Minibinder design against the TNT 1-94 Pol polyprotein

Our target is the retrovirus-related Pol polyprotein from transposon TNT 1-94, from rosids, possibly just one domain of it.

Target sequence: MEAYLEALDLWEAIEEDYEVLPLPDNPTVAQIRSYEERKIRKEKAKSCLFAGVSQTIFTRVMALKTAKSIWDYLKEEYARDERIRSMQVLNLMREFELQRMKEFETIKEYYDKLLGIANKVRLLGSDFADSRIVEKILVTVSERE

Starting binder: SPPSIYAAWLEALRRAREHPELDRVYMRPVMADLPDVLTLMDEAIAGRRAGRASPAERELLERYVLTVSVDADGILRVVDTDGATVARDRLR

Predicted structure:
Amino acid sequence: MEAYLEALDLWEAIEEDYEVLPLPDNPTVAQIRSYEERKIRKEKAKSCLFAGVSQTIFTRVMALKTAKSIWDYLKEEYARDERIRSMQVLNLMREFELQRMKEFETIKEYYDKLLGIANKVRLLGSDFADSRIVEKILVTVSERE
Amino acid sequence: SPPSIYAAWLEALRRAREHPELDRVYMRPVMADLPDVLTLMDEAIAGRRAGRASPAERELLERYVLTVSVDADGILRVVDTDGATVARDRLR
């Protein structure tokens, strides 16, 4: 997630709404240098953002005109990705609970099915205790008695 | 008659799951021997279908089923079939 570290550097460029004020009529050398540095920082912010994002996100970011708008868009995309991941976890947990042992299925085959679902939950970053898998097997066997 | 070993095992698991430290400790021997545990469960089911006594059920009970109890002081204890305490925690 080096993209996150690059976004943090760009947050400084963004939080003040990177306004490049036009030069006054008789600018000093210092004023010219400051103007050029702000322009360069703004262009670097845009470049770092599109180098670190997917093509879809890049297209939407390029339509945004202010550093604050870019930052707000990236924050919303992160929150949306977290919501999608949470929904995937809930769906996997529902799939796990709906599993039933087939008539001729062995306990080992049933365990392998349950473990497959649990591992998908774990790969999405959610905790799934081994005891839940064993519990599901015990419930299934107890109900069949 | 007594409840099945699977019902007793399930109750012990549910008690242990109320306490994260006990959940981890309770599962350690089961997970360490998991291929054998699964084999014993399949053997126990096959024996029941054939109407035979099930030595596999007895072995599961003796080696892996842990008893969960709570004393008058609110101390949760998880003991193995040999009576050895394998986990302790205070409820609330």

Every complex here is a computed model, and every binding outcome is a prediction rather than a measurement.

Round 1. We begin with p.Leu34Val in the binder's second helix, where leucine rests against the target's Tyr111. The variant comes out far behind our reference, the starting design, in the prediction. No reliable binding arrangement emerges. Valine is shorter and less comfortable in a helix, so it may fail to reach the aromatic ring.

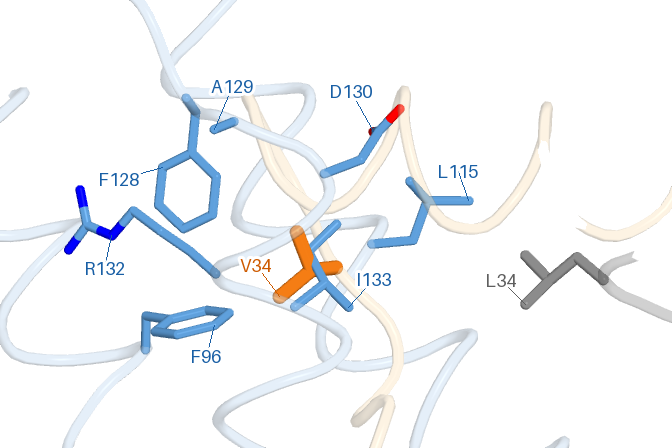
p.Leu34Val overlaid on the reference pose near target Phe96, Leu115 and Phe128, with the old side chain gray, the new one orange and target residues blue. Each close-up shows one of several predicted models, with close polar atoms joined by dashes; the text goes by what most predictions agree on, which may be fewer bonds.

Round 2. In the first helix, p.Tyr6Asn replaces a ring that touches the target's Leu138, Val141 and Glu145. The prediction puts it far behind, and its placement is uncertain. A small polar amide probably covers those leucine and valine side chains poorly.

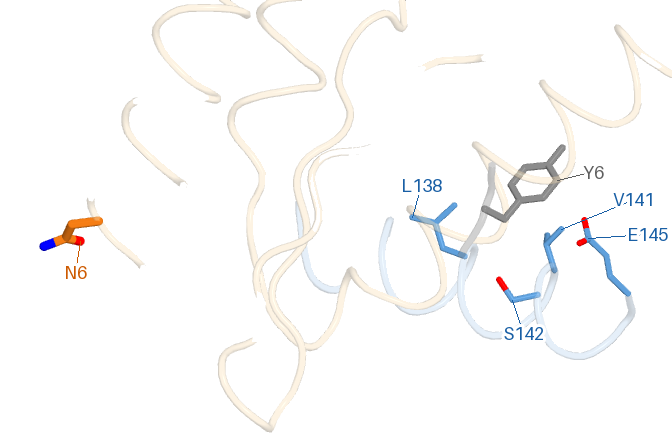
p.Tyr6Asn overlaid on the reference pose, with target Leu138, Val141, Ser142 and Glu145.

Round 3. The mutation p.Asp42Ser changes a second-helix aspartate that contacts target Thr106 and Ile107 and hydrogen-bonds to the Ile107 backbone. It falls far behind in the prediction, without a dependable model of the complex. A carboxylate is well suited to accepting backbone hydrogen bonds, and serine's shorter, neutral side chain is likely a poor substitute.

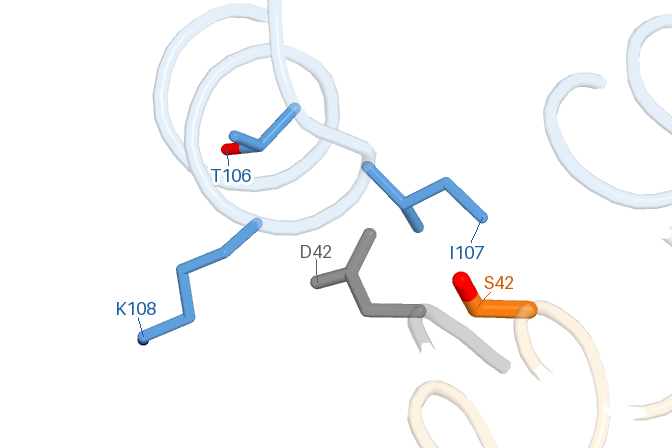
p.Asp42Ser with target Thr106, Ile107 and Lys108.

Round 4. Next is p.Ala8Arg + p.Asp36Glu + p.Ala50Glu, at positions in the first two helices that make no lasting target contact. This design comes out ahead in the prediction and becomes the reference. The new side chains also stay clear of the target, but binder Leu13 gains contact with target Ser131, and binder Arg14 fits against target Glu135. The effect may be indirect, and we cannot credit any one mutation.

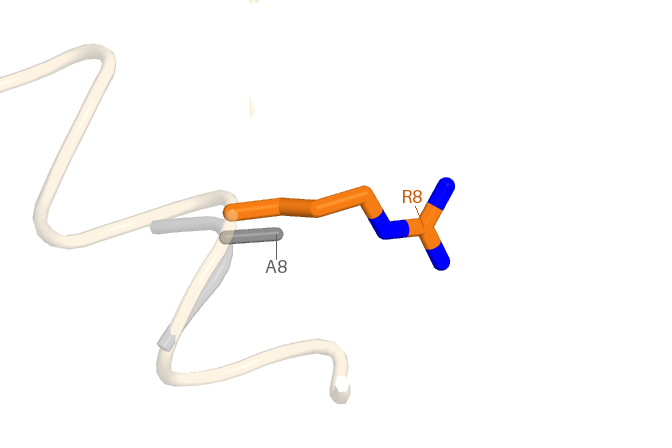
p.Ala8Arg, with no target residue near enough to draw.

Round 5. Consider p.Tyr6Ser + p.Ala7Gly + p.Leu34Phe. In our reference, Tyr6 meets target Val141, Ala7 grazes target Ser142, and Leu34 lies against target Tyr111. In the prediction, the trio lands far behind, with no trustworthy pose. Losing the ring, loosening a helix with glycine and crowding position 34 could each contribute.

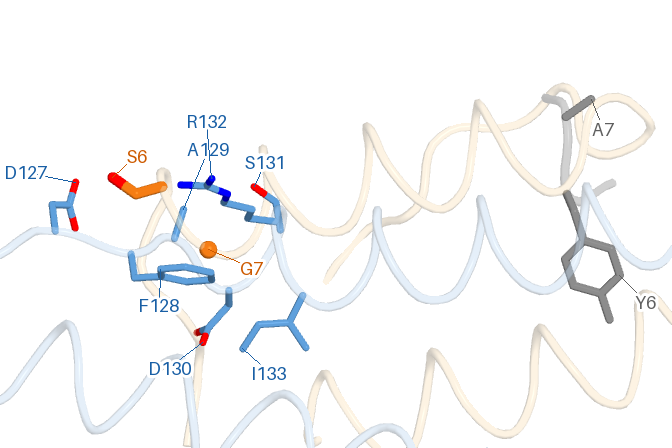
p.Tyr6Ser + p.Ala7Gly overlaid on the reference pose, with target residues Asp127 through Ile133.

Round 6. With p.Ser4Tyr + p.Tyr6Phe + p.Leu34Asp, we change a loop serine that hydrogen-bonds to target Glu145, plus the residues touching target Val141 and Tyr111. The result is far behind in the prediction, and the binder finds no settled position. A charge against Tyr111 is a plausible culprit, but phenylalanine at position 6 cannot be judged separately.

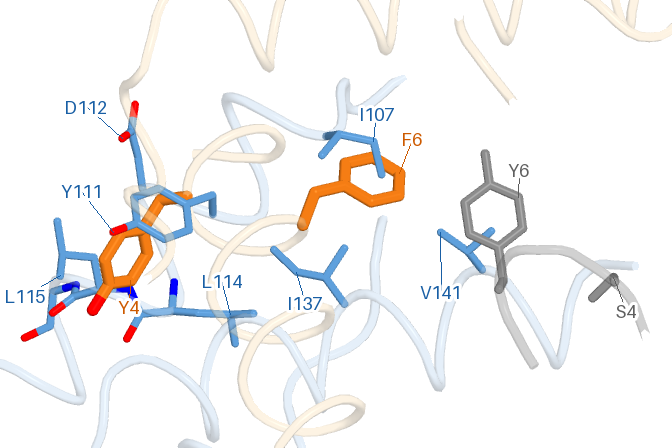
p.Ser4Tyr + p.Tyr6Phe overlaid on the reference pose, with target residues including Ile107, Tyr111, Ile137 and Val141.

Round 7. Now p.Tyr6Asp alone replaces the ring beside target Val141. It finishes far behind in the prediction, with no convincing complex. As with asparagine, a short polar side chain seems ill suited to this nonpolar patch, and repulsion from target Glu145 may add to the cost.

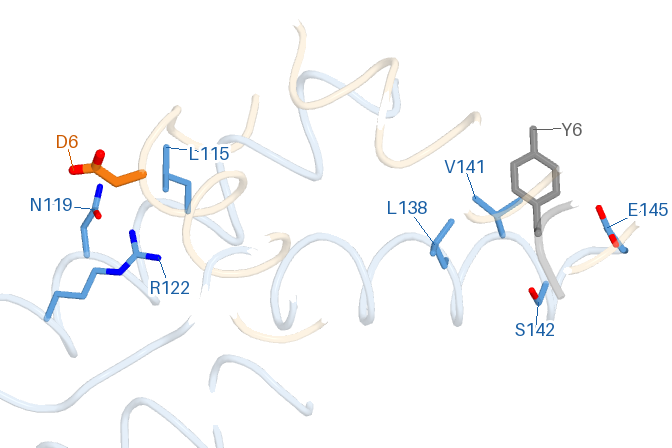
p.Tyr6Asp overlaid on the reference pose, with target residues including Leu138, Val141, Ser142 and Glu145.

Round 8. We turn to p.Ser1Pro + p.Tyr6Trp + p.Asp23Glu. Ser1 has no stable target partner, Tyr6 touches target Val141, and Asp23, in the second helix, hydrogen-bonds to target Ser131. The combination comes out behind in the prediction. The binder shifts, Trp6 meets target Leu138, and Pro1 stays free. Glu23 reaches target Ala129 and the backbone of Asp130 and Ser131, close to Asp130's negative charge. The second helix gains contacts elsewhere, but binder Ser4, Trp9 and Leu10 lose theirs with target Glu145, Leu138 and Glu135, respectively. Those losses may outweigh the gains.

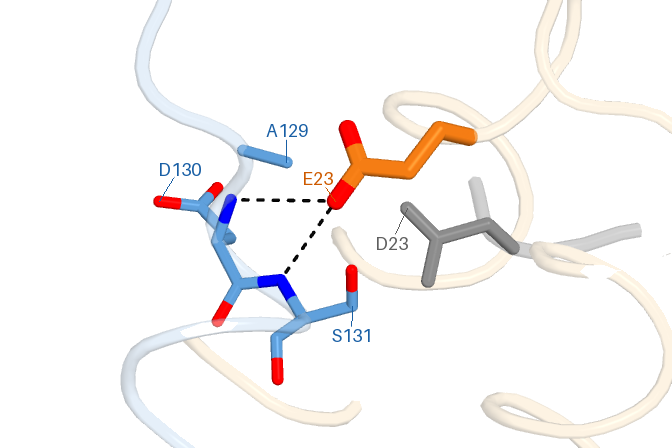
p.Asp23Glu with target Ala129, Asp130 and Ser131.

Round 9. In p.Leu38Asp + p.Asp42Ser + p.Arg49Glu, all the mutations lie in the second helix. Leu38 nestles against target Ile107, Lys108 and Tyr111, Asp42 bonds to the Ile107 backbone, and Arg49 sits near the similarly charged target Arg144. The prediction leaves this variant far behind, with its docking unresolved. Ser42 was already costly alone, and Asp38 puts charge on a largely nonpolar surface, so any benefit from Glu49 could be hidden.

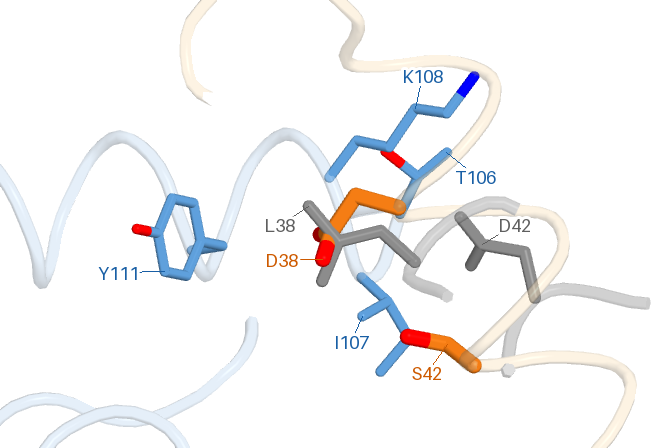
p.Leu38Asp + p.Asp42Ser overlaid on the reference pose, with target Thr106, Ile107, Lys108 and Tyr111.

Round 10. The mutation p.Met31Tyr changes a second-helix methionine lying against target Asp130. It comes out far behind in the prediction, and the modelled arrangement is unreliable. Perhaps a rigid ring cannot fit where a flexible chain can.

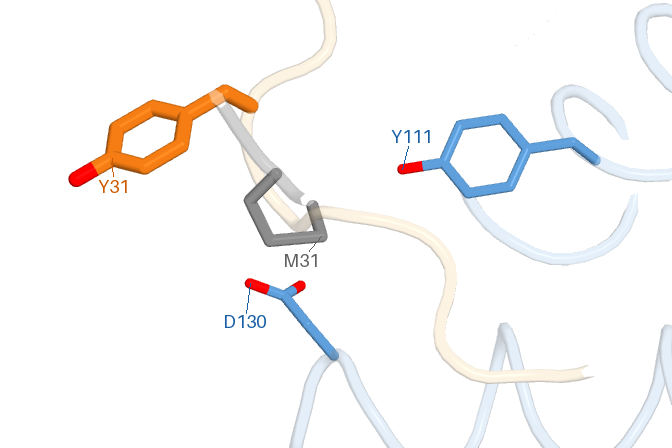
p.Met31Tyr overlaid on the reference pose, with target Tyr111 and Asp130.

Round 11. Along the same helix, p.Met31Phe + p.Leu34Val + p.Ile45Met alters the contacts with target Asp130, with Tyr111, and with Ile107 and Val141, respectively. This design trails far behind in the prediction and has no clear pose. Val34 alone could account for that, so we learn little about the other mutations.

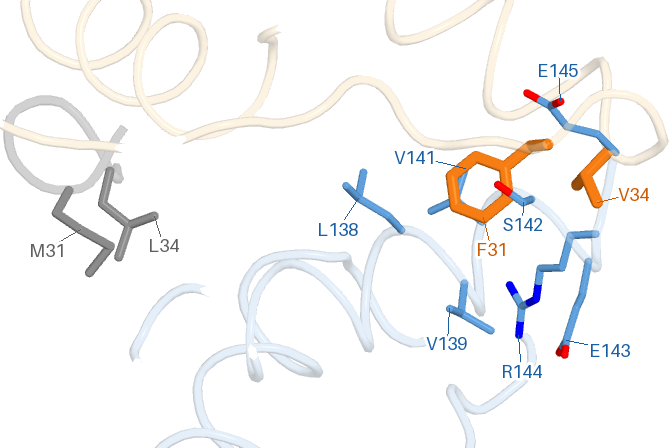
p.Met31Phe + p.Leu34Val overlaid on the reference pose, with target residues including Leu138, Val139 and Val141.

Round 12. Near the N-terminus, p.Ser4Arg + p.Tyr6Glu + p.Trp9Val replaces the partners of target Glu145, Val141 and Leu138, in that order. The prediction places it far behind. Arg4 and Glu6 hold no lasting contact, and Val9 only brushes target Val134 and Leu138. Binder Leu10 also loses target Val139, and binder Arg14 loses its salt bridge to target Glu135. Removing both rings probably loosens the first helix's hold.

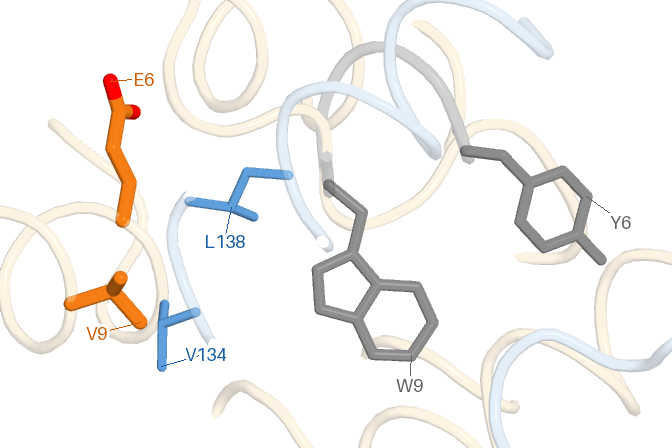
p.Tyr6Glu + p.Trp9Val, with the old binder overlaid on the new pose, beside target Val134 and Leu138.

Round 13. Now take p.Arg17Ile + p.Pro35Ala + p.Arg48Val. Arg17, in the first helix, forms a salt bridge with target Glu135 while lying against the positive target Arg132. In the second helix, Pro35 skims target Lys108 and Arg48 pairs with target Glu145. The variant ends far behind in the prediction, with no secure placement. Giving up both salt bridges is a likely cost, although the changed proline may matter too.

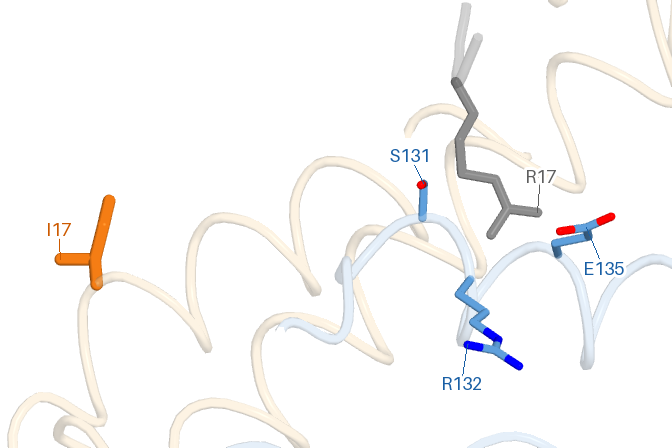
p.Arg17Ile overlaid on the reference pose, with target Ser131, Arg132 and Glu135.

Round 14. The mutation p.Arg24Ser changes a second-helix residue with no persistent target contact. It comes out ahead in the prediction and is our new reference. Serine makes no lasting contact either, but the binder shifts. Neighboring Asp23 now reaches target Ala129 and the Asp130 backbone, despite the nearby like charge. Binder Ser4, Tyr6 and Leu10 let go of target Glu145, Val141 and Glu135, respectively. Removing the arginine may free Asp23, though similar contacts in round 8 came with a setback, so they do not fully explain the gain.

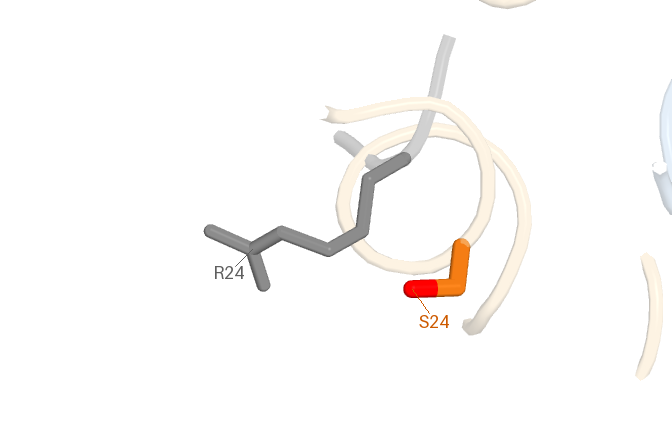
p.Arg24Ser, with no target residue close enough to show.

Round 15. We move to p.Trp9Tyr + p.Ala87Trp + p.Arg88Glu. Trp9 covers target Leu138, and Ala87, in the binder's third strand, touches target Val141. Arg88 lies along target Ser142, Glu143 and Arg144, with a backbone-to-backbone hydrogen bond to Val141 and further bonds to Arg144. In the prediction, this set drops far behind. Tyr9 and Trp87 keep their partners, but Glu88 only grazes Val141. Binder Leu38 gains target Lys108, while binder Tyr6 loses Leu138 and binder Asp89 loses its salt bridge to Arg144. Disrupted strand contacts are a likely cause, whether from charge reversal near Glu143 or from tryptophan's bulk.

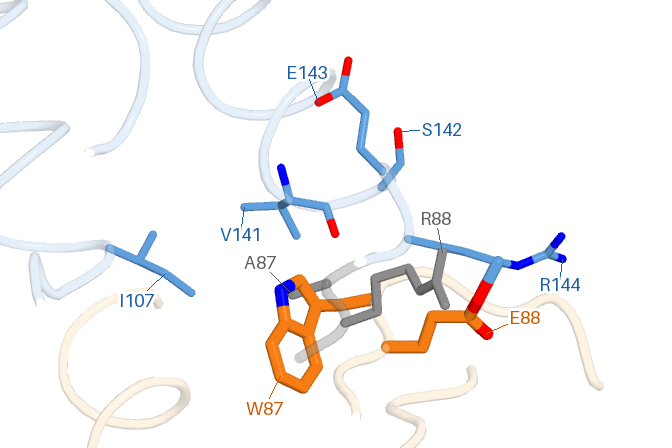
p.Ala87Trp + p.Arg88Glu with target Ile107, Val141, Ser142, Glu143 and Arg144.

Round 16. In the first helix, p.Arg8Val replaces an arginine that has no regular target partner. It comes out behind in the prediction. Valine has no partner either, so contacts do not explain the result. Its weaker preference for helices might.

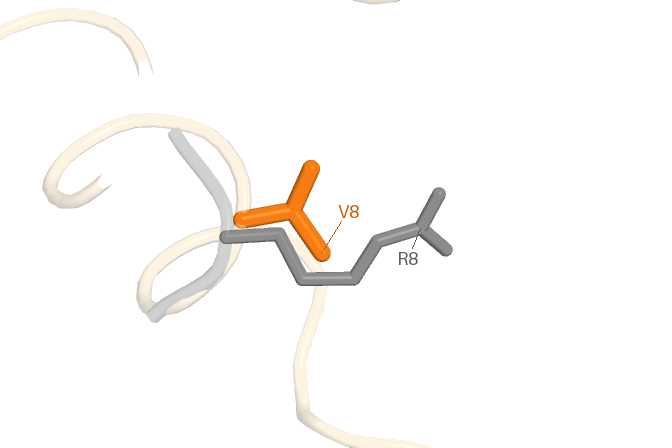
p.Arg8Val, with no target residue within drawing range.

The best design is the reference from round 14, carrying p.Ala8Arg + p.Arg24Ser + p.Asp36Glu + p.Ala50Glu. It comes out far ahead of the start in the prediction, with a confidently modelled interface.

Final binder: SPPSIYARWLEALRRAREHPELDSVYMRPVMADLPEVLTLMDEAIAGRREGRASPAERELLERYVLTVSVDADGILRVVDTDGATVARDRLR

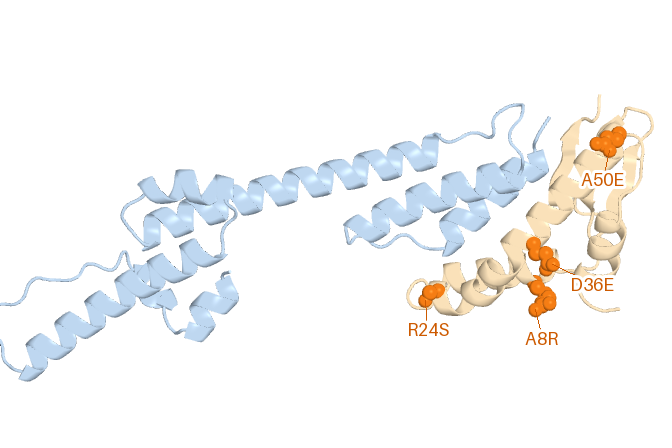
The final complex, with the target pale blue, the binder pale orange and side chains that differ from the start as orange spheres.

So what does this target want? The predictions favor nonpolar coverage of its helices: binder Tyr6 and Trp9 over target Leu138, Leu13 and Met27 against Val134, Met31 and Leu34 beside Tyr111, and Leu38 and Met41 against Ile107. Around this core, they favor binder Asp42 bonding to the backbone of target Ile107 and Lys108, Asp23 to that of Asp130 and Ser131, and Arg17 pairing with Glu135. The binder's strand, from Ala87 to Asp89, follows target Val141 through Arg144.

Single mutations argue against short polar residues at binder position 6, tyrosine at 31, valine at 8 or 34, and serine at 42. Support for the other positions rests on modelled contacts and combined mutations. The predictions favor keeping the contacting side chains and exploring positions away from the target, where all the retained mutations lie.